# Designing a minibinder for a Streptococcus urinalis PF08002 protein

An arginine stands at the head of a glycine-rich loop in our target, a PF08002 family protein from Streptococcus urinalis. That loop and the neighboring strands and helices form the site for a 66-residue minibinder.

The target, possibly one domain of the full protein: MTMTKDYLLLLRGVNVGGKHPVRMATLKDDLEKLNYSKVRSYINSGNIIFSSVVEKNKIEEQLKTYFNQHYPFSIPFILLEKNELESDFRSLPVWWQNQYYRKNVLFYLQDVTKAIKLGLIEQISNNGNEKIHFGKNALFWAVLNEEDYQKSFYHKTLLTLPIYKNVTVRNEKTYQKLISMLTIKKD

The starting binder: MKIYDDPSLSPAEKRRILKSKFKAWIKEEGVKAGDLEDEQLVDFLKNKGFSVKMLTTLDKIVKELQ

Computed backbone of the complex, before any changes:
């Protein structure tokens, strides 16, 4: 008996500055034609939730083929099963619940290697004024105030480095909305 | 050429140009300023000839437009 699973699809670099247009309504219809069910999106930064009985690695192959065939530009992405997102969410440290000037979740893209992950972790860890938790599928990052943000490796350096292209970033508001839409709860 | 590095523009003029271009862009895209992610804001800055260093200025503009 095959089990239906819930998935989160996050796109990188879509609908930016008048470039790389991906219409969410069109994407939703196309994913339904691939027999994914309960397809929903949240805002135009490319946050898509759906259900399927197909295993994750097959879905990844289908999505790579679909994007390559339907768009004349590259669309990097990460595909997470609900339980992978849930595992990271439940592992969040208590400080993540505190109020901060800024909180971001930096999701590793689908094909990012262990070496690249370790390189990003090393660079961001060495710079002092930010709080970081290393999840399995994402880095959880925060700064207490605007002054610390201005001094942070994230603001001063990371956004301009090539390694930044190995992640796609969502703010806390978006992250919590996706958690809610997937009905993920703290134990 | 990056507008951030233009010596003929004051910081106030750079901010005004940034705000004007950003308002036009979110109107064209049909999005609310508050729904944009850092990745989209960074790409907007790069695509419109601004330095990524102006992200803090753009963050303040986003707060004003909410």
């Amino acid at each position: 008996m095959t089990m239906t699973k819930d998935y989160l699809l996050l796109l990188r670099g879509v609908n930016v500055g008048g470039k790389h247009p991906v219409r969410m309504a069109t994407l939703k219809d196309d994913l339904e034609k691939l027999n994914y069910s309960k397809v929903r999106s949240y805002i135009n930064s490319g946050n898509i939730i759906f259900s399927s009985v197909v295993e994750k690695n097959k879905i990844e192959e289908q999505l790579k083929t679909y994007f390559n065939q339907h768009y004349p530009f590259s669309i990097p992405f990460i595909l997470l099963e609900k339980n992978e997102l849930e595992s990271d969410f439940r592992s969040l440290p208590v400080w993540w619940q505190n109020q901060y000037y800024r909180k971001n979740v930096l999701f590793y893209l689908q094909d990012v290697t262990k070496a690249i992950k370790l390189g990003l972790i090393e660079q961001i860890s060495n710079n002092g004024n930010e709080k970081i938790h290393f999840g399995k599928n994402a880095l959880f990052w925060a700064v207490l105030n605007e002054e610390d943000y201005q001094k942070s490796f994230y603001h001063k350096t990371l956004l301009t480095l090539p390694i930044y292209k190995n992640v796609t970033v969502r703010n806390e508001k978006t992250y919590q909305k996706l958690i809610s839409m997937l009905t993920i709860k703290k134990d | 050429m990056k507008i951030y590095d233009d010596p003929s523009l004051s910081p106030a003029e750079k901010r005004r140009i940034l705000k004007s271009k950003f308002k036009a862009w979110i109107k064209e895209e049909g999005v609310k300023a508050g729904d944009l992610e850092d990745e989209q804001l960074v790409d907007f800055l790069k695509n419109k000839g601004f330095s990524v260093k102006m992200l803090t200025t753009l963050d303040k503009i986003v707060k004003e437009l909410q």

Every structure and outcome here is a computed prediction, not a laboratory measurement. The starting binder has no reliably predicted placement on the target. Each mutant is made from, and compared with, the best design so far, called the parent sequence.

## N47W

N47W, in the binder's second helix, is predicted to bind better. The binder now settles into a defined position, with Trp47 against the target's Gly17. Glycine leaves the backbone exposed, which plausibly suits a broad ring better than a small polar amide. This mutant becomes the parent sequence.

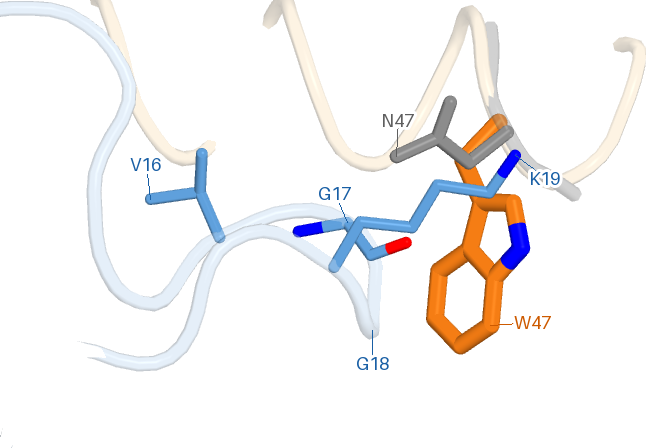
N47W beside target Val16, Gly17, Gly18 and Lys19, with the old side chain gray, the new one orange and target residues blue. Dashes in these pictures mark polar contacts in a single prediction; some don't hold up in repeat predictions, and the text doesn't count them.

## E37K

E37K ranks far lower. Glu37, in a binder loop, rests against the target's Arg170 and Thr174 and hydrogen bonds to Asn171 and Thr174. With lysine, the binder has no dependable placement. Lysine cannot accept hydrogen bonds and would bring positive charge near Arg170, a likely explanation. Glu37 stays.

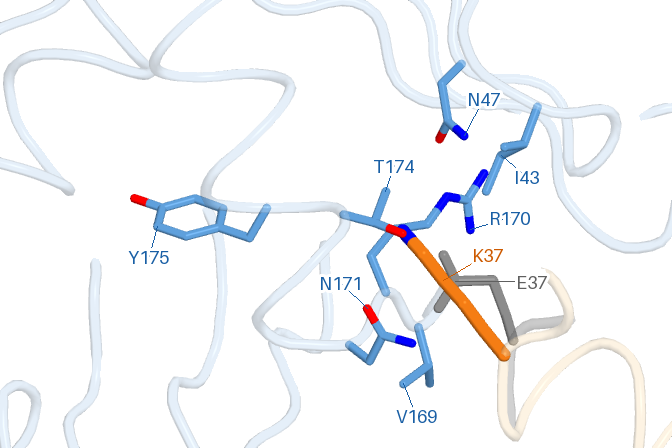
E37K, laid onto the parent's pose, near target Arg170, Asn171 and Thr174.

## E37D

E37D leaves predicted binding about the same. Aspartate keeps glutamate's partners and adds a hydrogen bond to the target's Ser45. Other polar contacts appear, including a salt bridge from binder Glu39 to target Arg170, without a net gain. The carboxylate seems to matter more than its reach, and the parent sequence is unchanged.

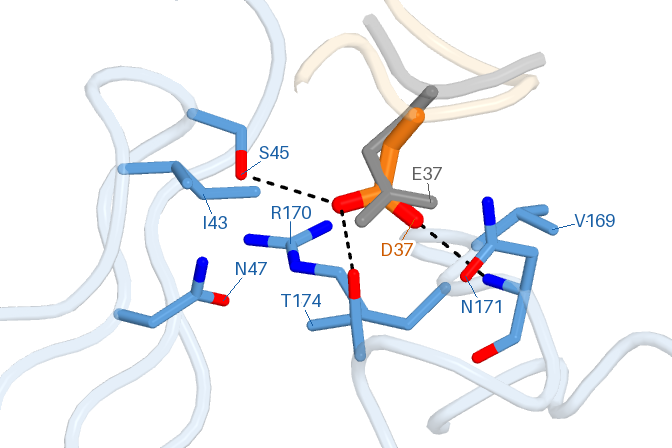
E37D with target Ser45, Arg170, Asn171 and Thr174.

## D43F

D43F is a much poorer predicted binder. Asp43, in the second helix, lies against the target's Val16, but the phenylalanine mutant finds no convincing position. A hydrophobic neighbor is evidently not enough: the ring may be too bulky, or the negative charge may be missed. Asp43 is retained.

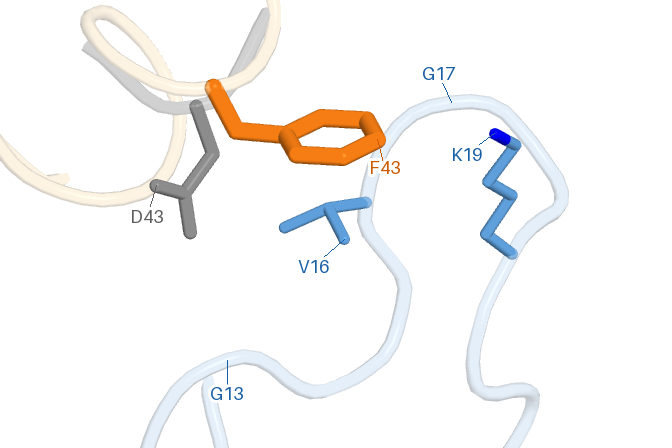
D43F near target Gly13, Val16, Gly17 and Lys19.

## E39V

E39V is computed to be strongly unfavorable. Glu39, early in the second helix, forms a salt bridge with the target's Arg12 and hydrogen bonds to Thr168 and the backbones of Gly13 and Val169. Short, nonpolar valine can supply none of these bonds, which probably explains why the binder's placement becomes uncertain. It is discarded.

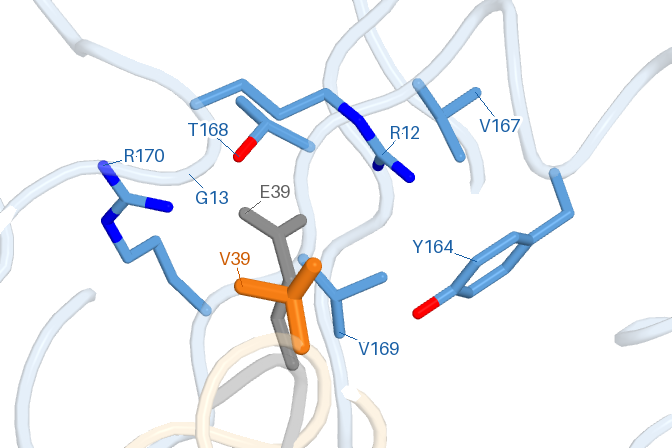
E39V among target Arg12, Gly13, Thr168 and Val169.

## E39H

E39H is predicted to bind far worse. Again there is no trustworthy model of the complex. Histidine can hydrogen bond, but its rigid, usually neutral ring seems a poor replacement for a flexible acid reaching toward the target's Arg12. Glu39 remains.

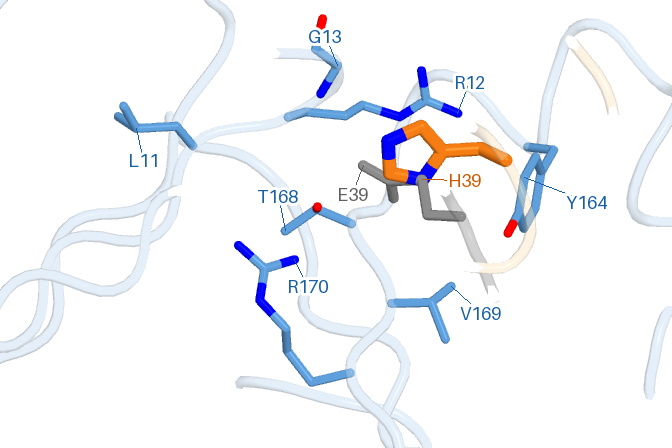
E39H among target Arg12, Gly13, Thr168 and Val169.

## E39Q

E39Q ranks lower. Gln39 still hydrogen bonds to the target's Thr168 and Val169, and adds Tyr164 and the Val167 backbone as partners, but it loses Arg12 and Gly13. Since glutamine has nearly the shape of glutamate, this milder setback suggests that shape preserves the fit while charge adds to it. The parent keeps glutamate.

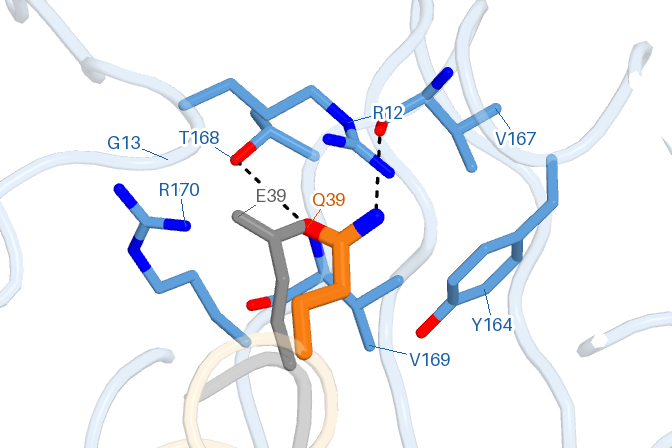
E39Q with target Arg12, Tyr164, Val167, Thr168 and Val169.

## K46W

K46W makes little difference to predicted binding. Lys46, in the second helix, only grazes the target's Leu159, and tryptophan finds no lasting partner. Binder Trp47 picks up target Val16 and His20, while binder Thr56 loses target Tyr149. The added bulk seems to buy nothing, and it is not carried forward.

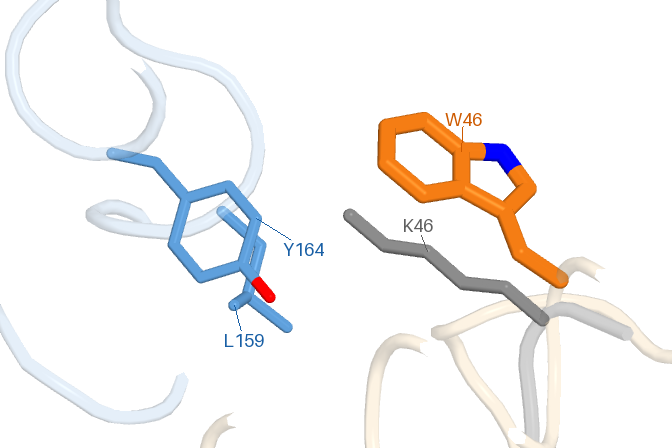
K46W near target Leu159 and Tyr164.

## D43R

D43R is predicted to diminish binding. Aspartate's contact with the target's Val16 gives way to a complex that cannot be modeled with confidence. A long, positive side chain may be unwelcome so near the target's Arg12, although size alone could explain both this result and phenylalanine's. Asp43 stays.

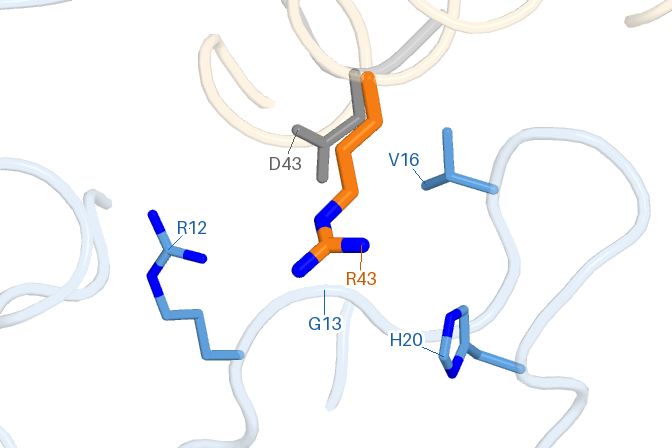
D43R near target Arg12, Gly13, Val16 and His20.

## E29D

E29D is predicted to bind far better. Glu29, in the first helix, has no persistent target contact, and Asp29 merely brushes Asn15, Gly17 and Gly18, too little to explain the gain. Elsewhere, binder Asp43 forms a salt bridge with target Arg12, and binder Trp47 moves from Gly17 to Val16 and His20. Shortening the side chain may let the binder seat differently against the loop. This mutant is the new parent sequence.

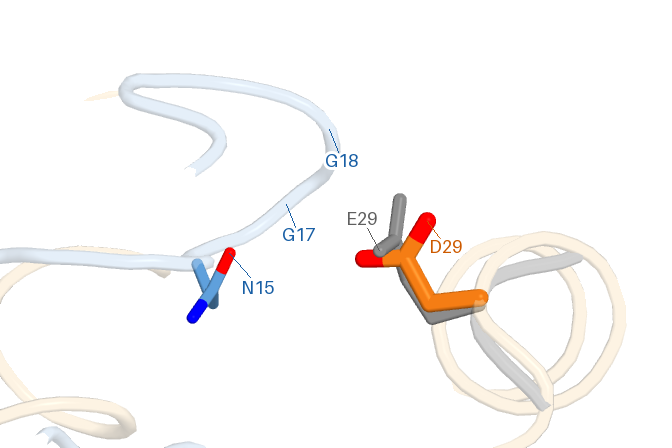
E29D beside target Asn15, Gly17 and Gly18.

## W25Y

W25Y ranks much lower. Tyrosine, like the tryptophan it replaces in the first helix, covers the target's Val16 and Gly17, and it even adds a hydrogen bond to the Asn15 backbone. However, binder Asp43 loses its salt bridge and Trp47 slips back to Gly17. The larger ring may hold the seating that appeared with E29D, so Trp25 is kept.

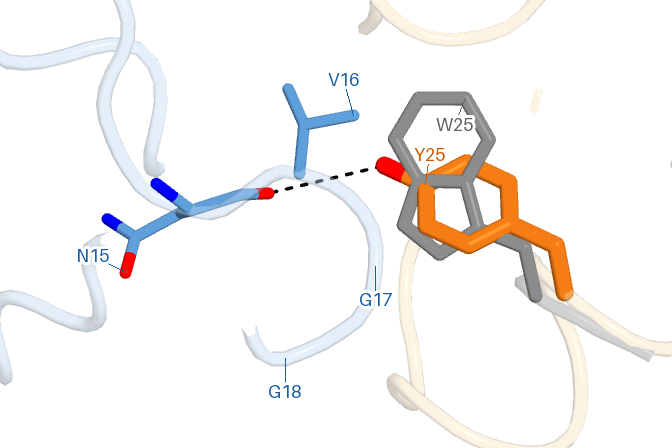
W25Y against target Asn15, Val16, Gly17 and Gly18.

## W47L/T56I

W47L/T56I is a better predicted binder. Leu47 touches the target's Gly17 and Lys19, where tryptophan touched Val16, Lys19 and His20. In the third helix, Thr56 met only the target's Tyr149, whereas Ile56 also reaches Glu146, Gln150 and His155. Either a more compact fit at the loop or more nonpolar surface against the target's helices could be responsible. Both substitutions enter the parent sequence.

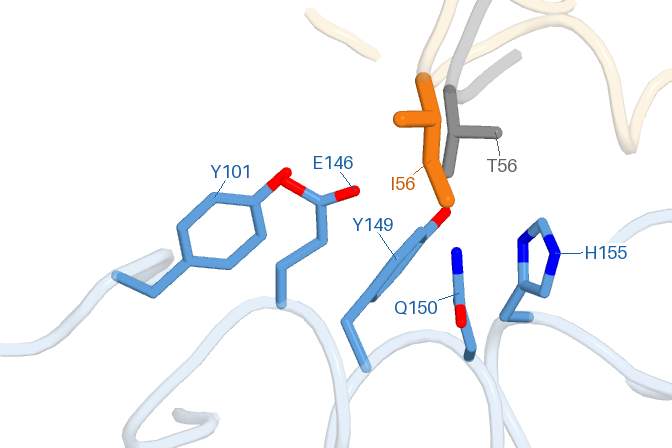
T56I with target Glu146, Tyr149, Gln150 and His155.

## D43N

D43N is computed to be unfavorable. Asparagine keeps the contact with the target's Val16 but loses the salt bridge to Arg12. Binder Val52 also leaves target Leu159, and new hydrogen bonds from binder Glu37 and Glu39 do not compensate. With size nearly unchanged, the missing charge is the likeliest cause. The parent retains aspartate.

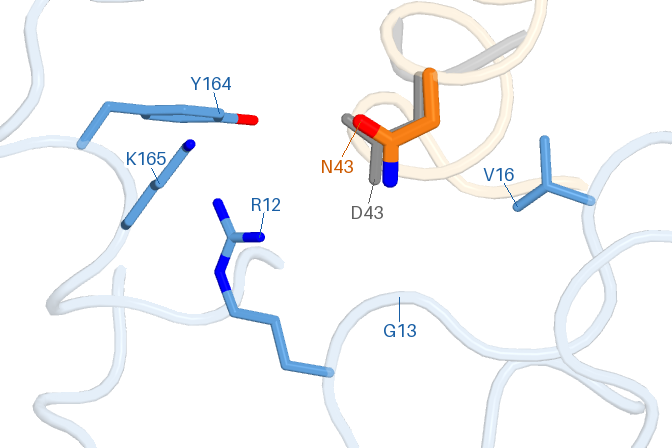
D43N near target Arg12, Gly13 and Val16.

## I56V

I56V ranks about level with the parent sequence. Valine holds on to the target's Glu146 and Tyr149 but no longer reaches Gln150 or His155. Those outer contacts therefore seem dispensable, and a smaller branched side chain serves about as well. Ile56 stays.

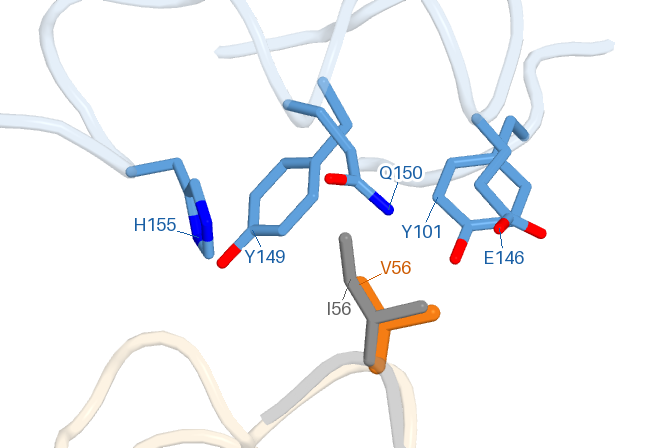
I56V with target Glu146, Tyr149, Gln150 and His155.

## D29T

D29T is computed to be roughly neutral. Asp29 lightly touches the target's Asn15 and Gly18, while threonine skims only Gly18, and the backbone of binder Asp38 gains a hydrogen bond to target Asn171. This suggests that the benefit of E29D came from shortness, with no need for negative charge. Asp29 is kept.

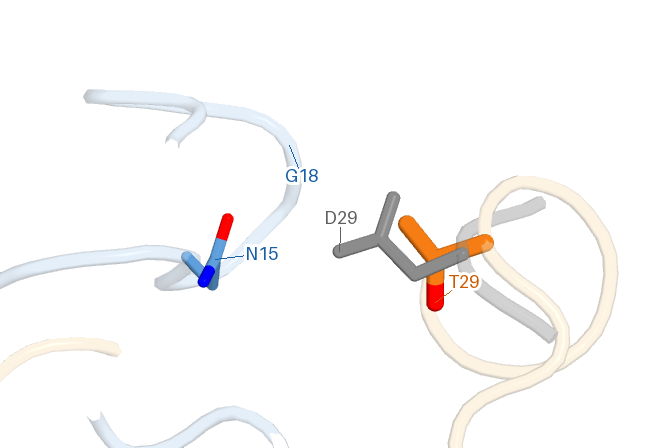
D29T beside target Asn15 and Gly18.

## D38Y

D38Y is predicted to diminish binding sharply. Asp38, in the second helix, forms a salt bridge with the target's Arg102 and a hydrogen bond with Asn104. Tyrosine trades these for contact with Tyr154, Leu159, Tyr164 and Val169. Binder Asp43 also loses target Arg12, and binder Gln40 loses target Asn44. The new packing apparently cannot repay the disrupted polar network, so Asp38 remains.

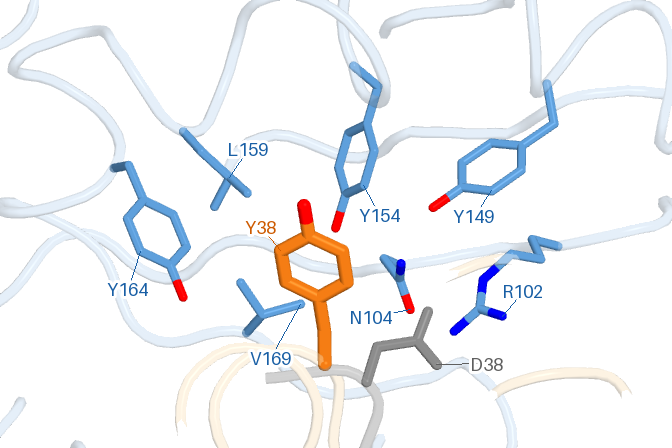
D38Y among target Arg102, Asn104, Tyr154, Leu159, Tyr164 and Val169.

## V52A/D59K

V52A/D59K, both in the third helix, is a far poorer predicted binder. Ala52 still touches the target's Leu159, though with a smaller side chain than valine. Asp59 formed a salt bridge with the target's Arg102, and Lys59 puts a like charge beside it. Binder Glu37 also loses some contact with target Thr174. Repulsion is a plausible cause, but the two effects cannot be separated. Neither substitution is adopted.

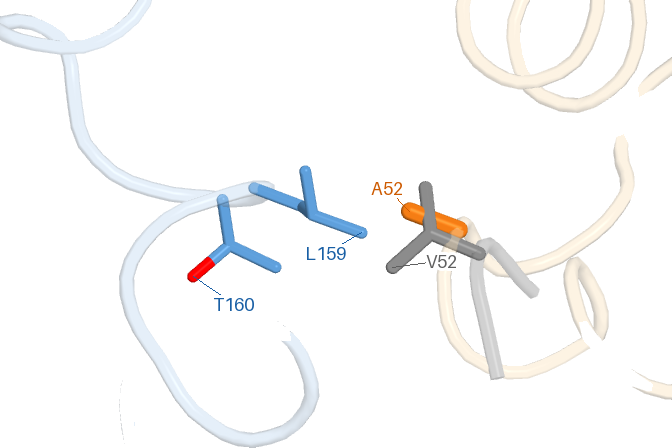
V52A beside target Leu159 and Thr160.

## What this target wants

The best design is the W47L/T56I mutant, which differs from the start by E29D/N47L/T56I. It ranks far higher than the starting binder, and its interface is confidently predicted.

Its sequence: MKIYDDPSLSPAEKRRILKSKFKAWIKEDGVKAGDLEDEQLVDFLKLKGFSVKMLITLDKIVKELQ

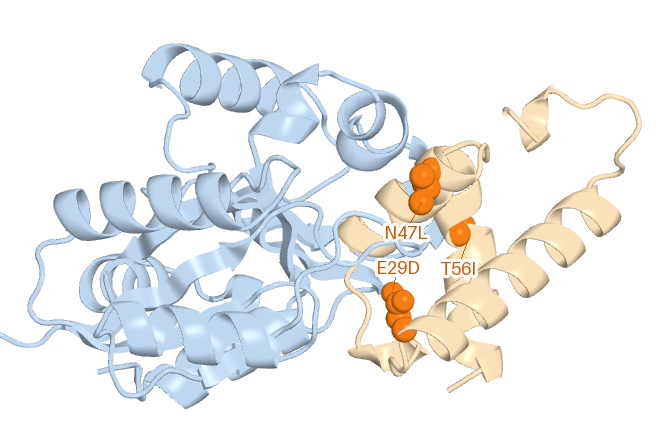
The final complex, with the target pale blue, the binder pale orange and side chains that differ from the start as orange spheres.

Above all, the predictions favor acids facing the target's arginines. Binder Glu39 and Asp43 pair with Arg12, Asp38 and Asp59 pair with Arg102, and either glutamate or aspartate at position 37 sits by Arg170 and hydrogen bonds to Asn171 and Thr174. The case for Asp59 is the least certain, since it was never changed alone.

Around these charges, the predictions favor tryptophan at binder position 25 and leucine or tryptophan at 47 to cover the glycine-rich loop, with a short side chain at 29. Isoleucine or valine suits position 56 against the target's Tyr149, and Val52 rests on Leu159.

The substitutions to avoid, by these predictions, are those that neutralize or reverse the interface acids, even with look-alike amides, and those that shrink the ring at binder position 25. Aromatic rings at 38, 39 or 43 are all computed to cost far more than they offer.